# Interface substitutions in a nanobody against a Flavobacteriales toxin

The site on this toxin from a Flavobacteriales bacterium posed a mixed chemical problem. Its helices and a short strand exposed nonpolar side chains among acidic and basic ones, so a binder had to cover an oily surface without burying unpaired charges. All structures and effects described here were predicted, and none was measured.

Target sequence: MRLIVSRAAADDLEGIWLYTVEHWSVEQADRYVRLILDAFDRIKRDPGAGKTFGHVRLGYLGLKAGSHVVFYRPDHTDRTIEIIRVLHGRMDPESRLKP

Starting nanobody: QVQLQESGGGLVQAGGSLRLSCTASGRTFSIKTMGWFRQAPGKEREFVATVAWRIDYKDYADSVKGRFTISRDNAKNTVYLQMNSLKPEDTAVYYCAASNRLFAFNEEWFTYWGQGTQVTVSS

Predicted structure:
């Protein structure tokens, strides 16, 4: 299936890189972001890999990647997977996934 | 400004190989992602492959994965597309593209485009 990355998710990923650079190092930021990108690849191969979040939004799945969760929505009609957000696991997904 | 120049296109038999090159010039320090897109006659332009320059993260369209390899030469500001096991379906104009975004996944995030190079794969 084809990945479609939302602007918010791309911004999340760049923000994670910048935050990690500021608090640790460029090298750690590169490695950590690569771990998240590997999760994107996992979702592309296996759209059902994540956990359901039906209590937050119907049709949304989340796959853990390090201290973050990749939130995504498969669309079997279009054969696409939308990467919606990449949020820290201690964040409230309901408030962050709203419009 | 950034200018992109593709080369290496041509006519090849099915099952053959080609190597495309794209050299960036101008204010190249701002480029963070480069990639290849293609457009067949009567079709929408489609994603082929990208590389995020800093972390060497590579992504491929499913239709080319395992057959095409993207690579880069930082000293020459050049990205390559090695195309193996070519099929008639690979016939298209191939465009080099570049982005200032650290992570560019969608076509609309690519700001700089080459003029394209024709690849034709005959049966």
């Amino acid at each position: 299936m084809r990945l479609i990355v939302s602007r918010a998710a791309a911004d999340d990923l760049e923000g994670i890189w910048l935050y990690t650079v500021e608090h640790w190092s460029v090298e750690q930021a590169d490695r950590y972001v690569r771990l998240i990108l590997d999760a994107f690849d996992r979702i592309k191969r296996d759209p059902g890999a994540g956990k359901t979040f039906g209590h937050v939004r119907l049709g949304y799945l989340g796959l853990k990647a390090g201290s973050h969760v990749v939130f995504y929505r498969p669309d079997h009609t279009d054969r696409t997977i939308e990467i919606i957000r990449v949020l820290h696991g201690r964040m409230d997904p309901e408030s962050r996934l709203k419009p | 400004q950034v200018q992109l120049q593709e080369s290496g296109g041509g006519l090849v038999q099915a099952g053959g190989s080609l190597r495309l090159s794209c050299t960036a010039s101008g204010r190249t320090f701002s480029i963070k992602t480069m990639g290849w897109f293609r457009q067949a006659p009567g079709k929408e332009r489609e994603f082929v492959a990208t590389v995020a320059w800093r972390i060497d993260y590579k992504d491929y369209a499913d239709s080319v994965k395992g057959r095409f390899t993207i690579s880069r030469d930082n000293a020459k500001n050049t990205v390559y597309l090695q195309m193996n096991s070519l099929k008639p379906e690979d016939t298209a104009v191939y465009y080099c593209a570049a982005s200032n975004r650290l992570f560019a996944f969608n076509e609309e995030w690519f700001t700089y485009w080459g003029q394209g190079t024709q690849v034709t794969v005959s049966s």

Numbering is sequential along each chain and follows no antibody scheme. Initially, the nanobody's CDR2 loop lay along the target helix bearing Asp30 to Lys44, while CDR3 reached across target Val5, Leu13, Trp17 and Leu37. Each candidate was compared with its parent, the best design up to that point.

## Asp56→Leu, Tyr57→Arg, Arg101→His and Phe103→Gly

Upon these substitutions, the complex was predicted to form far less readily. No reliable pose emerged. In the parent, Phe103 had covered target Leu13, Val33 and Leu37, while Tyr57 and Arg101 had bonded to target Asp41 and Asp11, so several losses could have contributed.

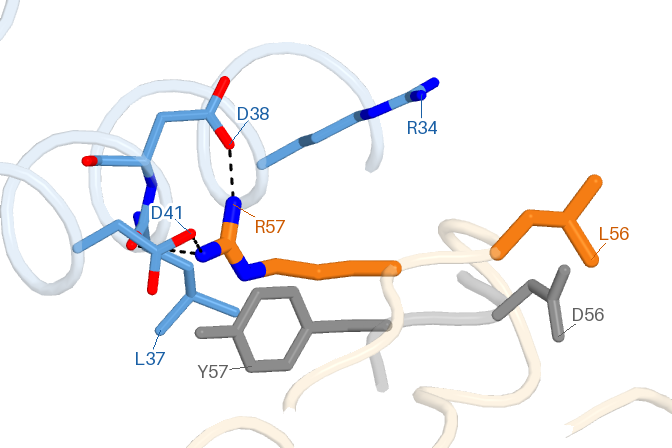
Tyr57→Arg and Asp56→Leu near target Arg34, Leu37 and Asp41, with old side chains gray, new ones orange and target residues blue. Only one of the repeated predictions is pictured each time, with dashes for its possible hydrogen bonds; the text follows the consensus of the predictions, so the two can differ.

## Arg54→Asn, Asp56→His, Tyr57→Val and Phe103→Tyr

With this set, affinity was expected to decrease sharply. The nanobody could not be placed with confidence. Removing its charged partner for target Asp30, or bringing a hydroxyl to the nonpolar patch, may have been costly.

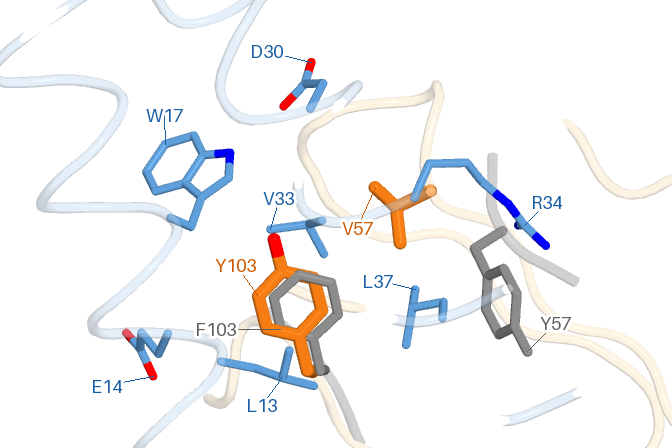
Phe103→Tyr and Tyr57→Val near target Leu13, Val33 and Leu37.

## Tyr57→Phe and Arg101→Thr

Engineered into the parent, this pair loosened predicted binding. Lacking the hydroxyl, Phe57 still lay against target Arg34 and Leu37 but made no hydrogen bond to Asp41. Thr101 gave up the salt bridge to target Asp11. Bridges to target Asp30 and Lys44 also disappeared, although one formed to Glu14.

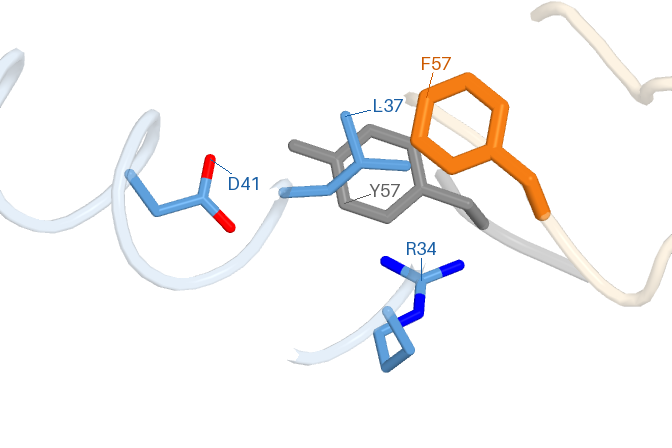
Tyr57→Phe beside target Arg34, Leu37 and Asp41.

## Asp59→Glu and Phe103→Pro

After these substitutions, the modelled complex formed much less readily, with no dependable geometry. Glutamate kept the charge that had faced target Lys44, whereas proline removed an aromatic ring and may have distorted CDR3.

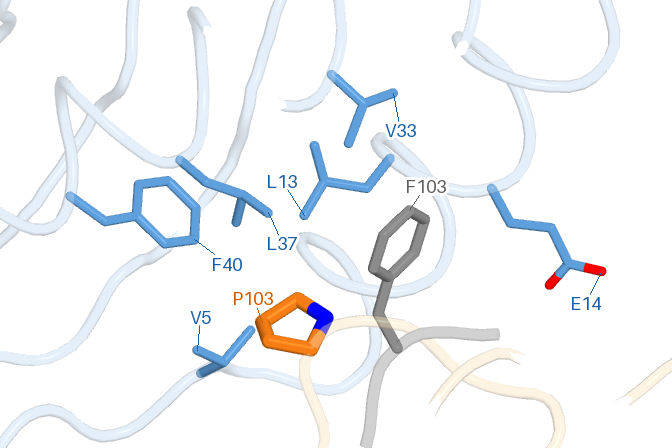
Phe103→Pro among target Leu13, Val33 and Leu37.

## Arg54→Asn, Phe103→Ile, Phe105→Leu and Asn106→Ile

For this candidate, predicted affinity fell steeply, and the pose was uncertain. CDR3 remained hydrophobic, but smaller aliphatic side chains may have been unable to fill the space of its two central rings.

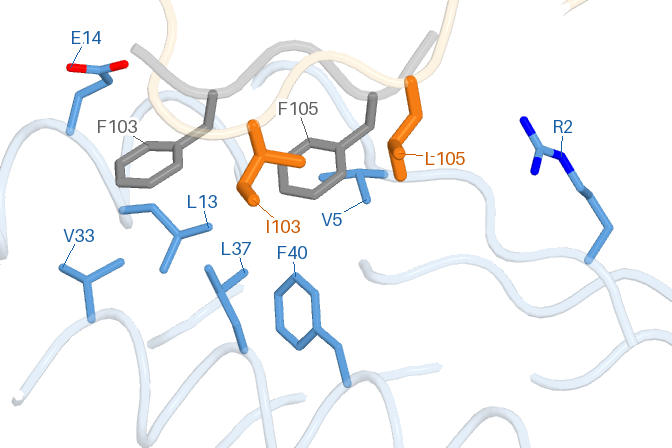
Phe103→Ile and Phe105→Leu near target Val5, Leu13, Leu37 and Phe40.

## Tyr57→Trp and Leu102→Lys

Introduced together, these substitutions tightened predicted binding, and both were carried forward. Trp57 retained the hydrogen bond to target Asp41 and added one to the Leu37 backbone. Lys102 preserved packing against target Glu14 and Trp17, and its backbone bonded to Glu14. The larger ring and the positive charge near an acid could each have helped.

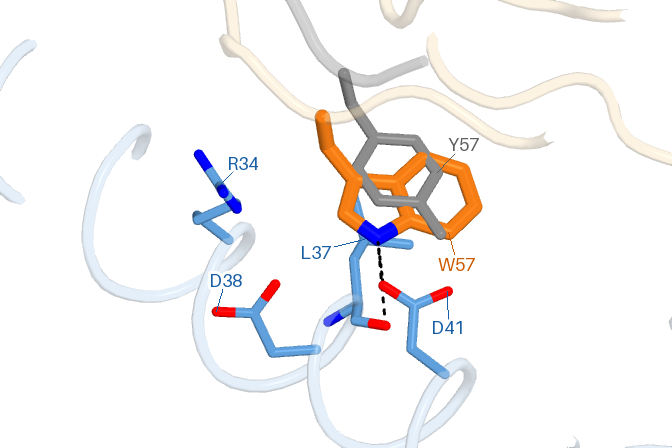
Tyr57→Trp beside target Arg34, Leu37 and Asp41.

## Asp56→Ser, Asp59→Asn, Lys102→Val and Phe103→Asp

Upon these changes, the complex was predicted to form far less readily, and no pose was trustworthy. Aspartate at binder position 103 put a charge where a ring had met nonpolar residues and target Glu14, probably a poor match to both.

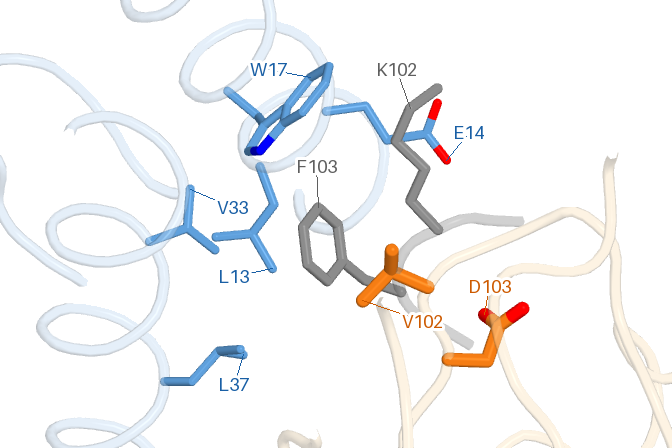
Phe103→Asp and Lys102→Val, overlaid on the parent's pose, near target Leu13, Glu14 and Trp17.

## Arg54→Lys and Asn106→Ile

With this pair, affinity was expected to drop greatly. Isoleucine could not reproduce the asparagine's hydrogen bond to the backbone of target Val5, and lysine kept arginine's charge but not its shape. Without a reliable pose, the cause remained unresolved.

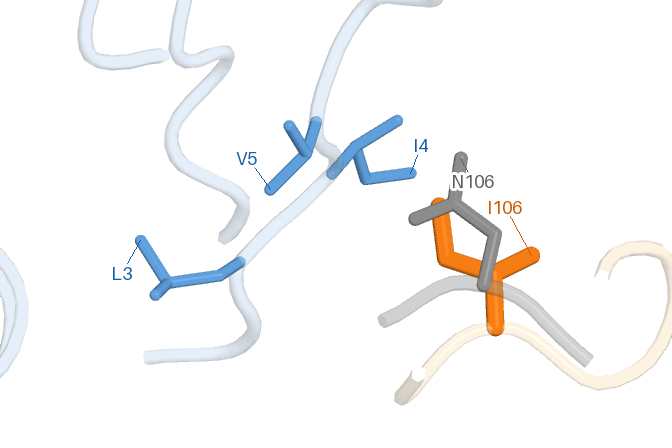
Asn106→Ile, overlaid on the parent's pose, beside target Leu3, Ile4 and Val5.

## Ala52→Ile and Lys102→Arg

Built into the parent, these substitutions strengthened predicted binding and were kept. Arg102 formed a salt bridge with target Glu14 that lysine had not made, while still resting on Trp17. Its flat guanidinium group plausibly suited this acidic, aromatic surface, although Ile52, which grazed target Leu37, may also have contributed.

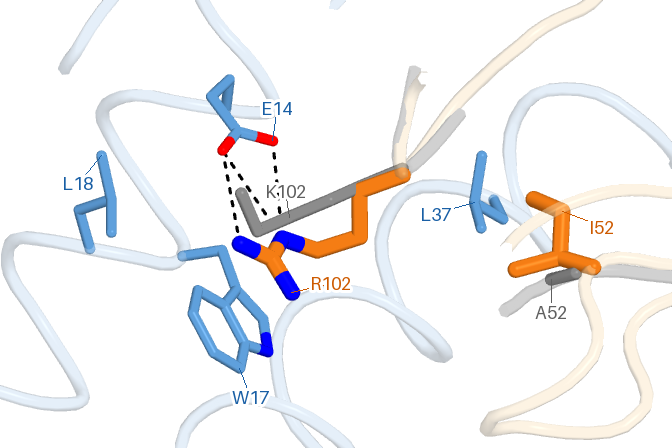
Lys102→Arg and Ala52→Ile with target Glu14, Trp17 and Leu37.

## Ile55→Leu and Arg102→Tyr

After these substitutions, the modelled complex formed less readily. Tyr102 still contacted target Glu14 and Trp17 but could not form the salt bridge. Leu55 kept its backbone hydrogen bond to target Arg34 while losing the packing there. Either loss could have mattered.

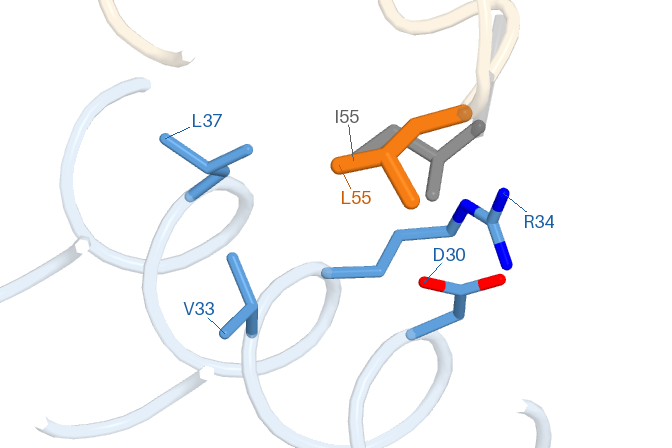
Ile55→Leu near target Asp30, Val33 and Arg34.

## Arg54→Tyr, Asp56→Asn, Arg102→Gly and Phe105→Ile

With these changes, computed affinity decreased sharply. The salt bridges from binder positions 54 and 102 were gone, and Ile105 reached only target Val5, where phenylalanine had also covered Leu13, Leu37 and Phe40. A new bridge from binder Lys32 to target Glu14 apparently did not compensate.

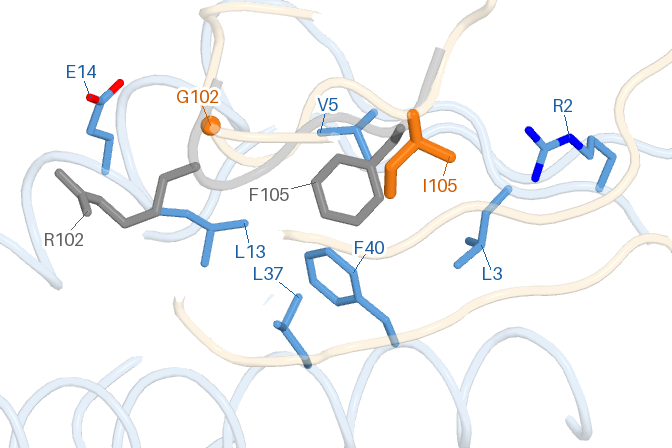
Phe105→Ile and Arg102→Gly near target Val5, Leu13, Glu14 and Phe40.

## Ile55→Leu and Phe105→Asn

Placed in the parent, this pair weakened predicted binding. Asn105 made hydrogen bonds to target Arg2 and Leu3 but left the hydrophobic patch. These polar contacts were probably a poor exchange for burying a ring.

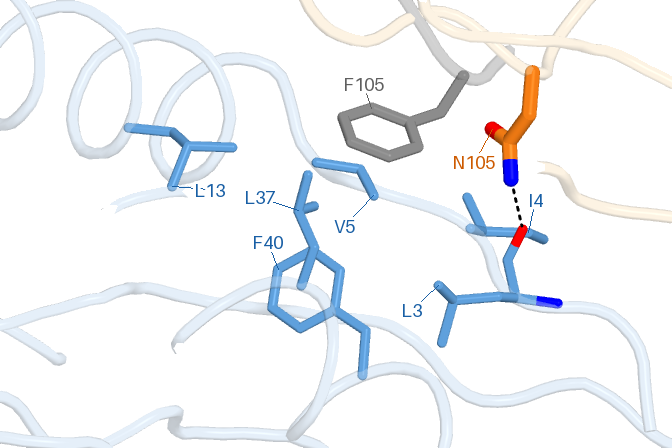
Phe105→Asn near target Leu3, Val5, Leu13 and Phe40.

## Arg54→Gln and Asp59→Arg

Upon these substitutions, the complex was predicted to form about as readily, and the parent was retained. Gln54 replaced the salt bridge to target Asp30 with a hydrogen bond. Binder Asp62 took over the pairing with target Lys44, which may have cushioned the charge reversal.

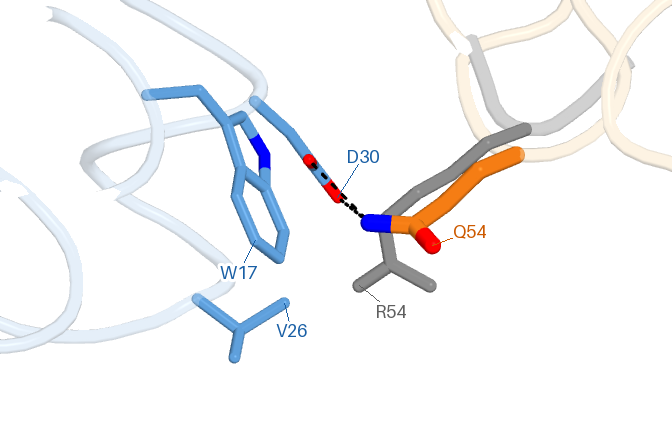
Arg54→Gln beside target Trp17, Val26 and Asp30.

## Arg54→Met and Arg102→Ile

With both arginines replaced, affinity was expected to decrease. Each new side chain touched target Trp17, but the bridges to Asp30 and Glu14 were lost, suggesting that nonpolar contact alone served these acids less well.

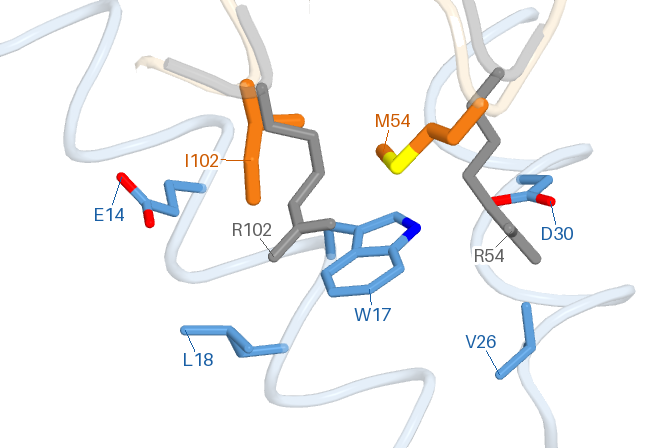
Arg102→Ile and Arg54→Met around target Glu14, Trp17 and Asp30.

## Ile52→Phe and Asp56→Thr

Engineered into the parent, this pair roughly preserved predicted binding and was not adopted. Phe52 settled against target Leu37, and Thr56 bonded to target Arg34. Binder Ile55 lost its own backbone bond to that arginine, perhaps offsetting the gains.

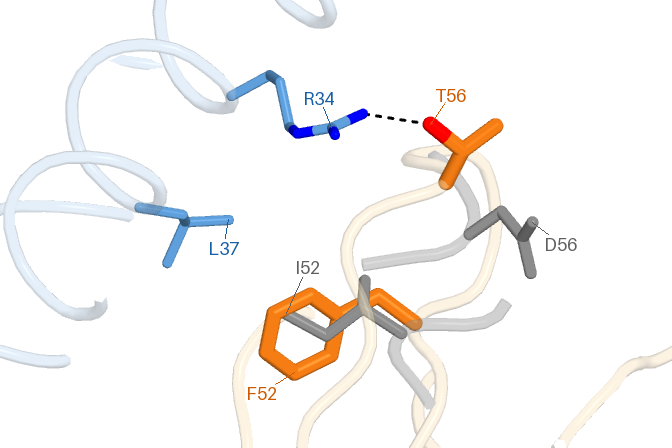
Ile52→Phe and Asp56→Thr beside target Arg34 and Leu37.

## Arg102→His and Asn106→Tyr

After these changes, the modelled complex formed far less readily. His102 offered target Glu14 hydrogen bonds in place of a salt bridge, Tyr106 still bonded to the target Val5 backbone, and binder Phe105 exchanged contact with target Leu37 for Ala10. These modest shifts did not fully explain so large a decline.

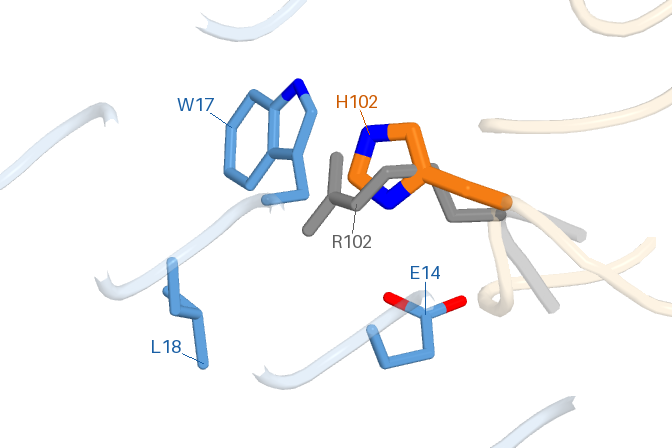
Arg102→His beside target Glu14, Trp17 and Leu18.

## Arg102→Trp and Phe103→Ile

For this candidate, predicted affinity fell. Trp102 extended to target Val33 but sacrificed the salt bridge, and Ile103 reached target Val5 while leaving Glu14, Trp17 and Val33. Binder Phe105 also lost target Leu13 and Leu37, suggesting that the central packing had been disturbed.

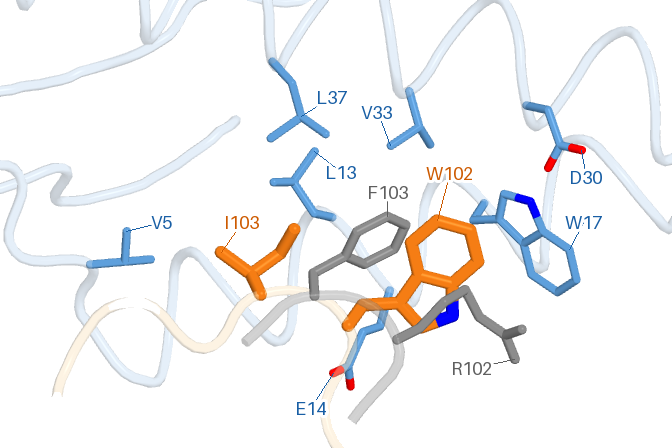
Phe103→Ile and Arg102→Trp among target Leu13, Glu14, Trp17 and Val33.

## Asp59→Trp and Arg102→Trp

Introduced together, these tryptophans loosened predicted binding. Trp59 lay against target Leu3, Asp41 and Lys44, and Trp102 against target Trp17 alone. Each displaced a salt-bridging residue, and the added bulk apparently did not repay that loss.

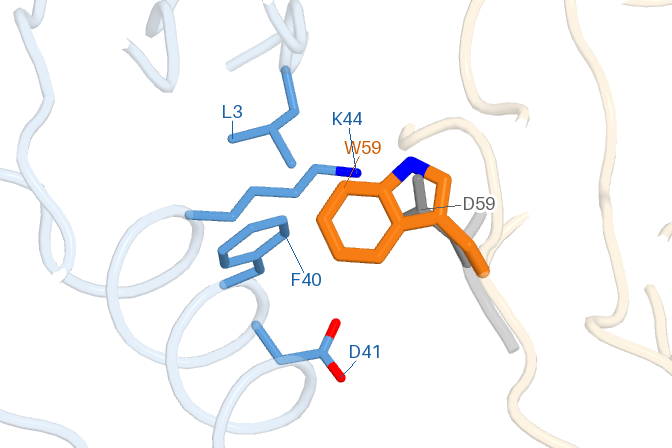
Asp59→Trp near target Leu3, Asp41 and Lys44.

## Met34→Ile, Ile55→Val, Asn106→Arg and Trp109→Glu

Upon these substitutions, the complex was predicted to form more readily, and all were kept. Val55 maintained the contacts with target Asp30 and Arg34, and binder Ile34 had no steady target contact. Arg106 and Glu109 only brushed the target, giving up the hydrogen bond to its Val5 and the tryptophan's packing. Elsewhere, binder Ile52 and Trp57 gained packing against target Leu37 and Phe40, respectively. CDR2 may have seated better, but no single substitution could be credited.

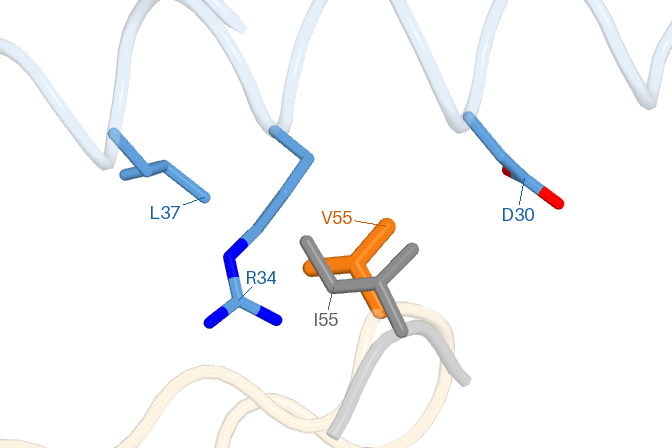
Ile55→Val beside target Asp30, Arg34 and Leu37.

## The resulting design and the target's preferences

That candidate was the best overall, with predicted binding far better than that of the starting nanobody. It carried Met34→Ile, Ala52→Ile, Ile55→Val, Tyr57→Trp, Leu102→Arg, Asn106→Arg and Trp109→Glu.

Final sequence: QVQLQESGGGLVQAGGSLRLSCTASGRTFSIKTIGWFRQAPGKEREFVATVIWRVDWKDYADSVKGRFTISRDNAKNTVYLQMNSLKPEDTAVYYCAASNRRFAFREEEFTYWGQGTQVTVSS

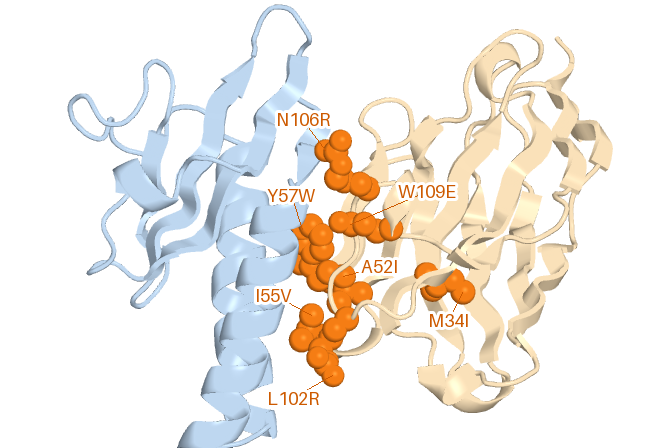
The final complex, with the target pale blue, the nanobody pale orange and side chains that differ from the start as orange spheres.

Because substitutions always came in groups, preferences at single positions remained inferences. The predictions favored phenylalanines at binder positions 103 and 105, covering the patch formed by target Val5, Leu13, Val33, Leu37 and Phe40. Beside them, they favored an aromatic hydrogen-bond donor at binder position 57, preferably tryptophan, against target Leu37 and Asp41.

Around this core, the predictions favored polar partners for the target's charges: Arg102 for target Glu14, Arg101 for target Asp11, arginine or possibly glutamine at position 54 for target Asp30, and a nearby aspartate for target Lys44. Binder positions 52, 55 and 56 allowed some variation, and Asn106 and Trp109 were replaceable in one combination, although candidates with isoleucine or tyrosine at position 106 fared very poorly. The changes to avoid were replacing either central phenylalanine, even with another hydrophobic residue, and trading the surrounding salt bridges for nonpolar bulk.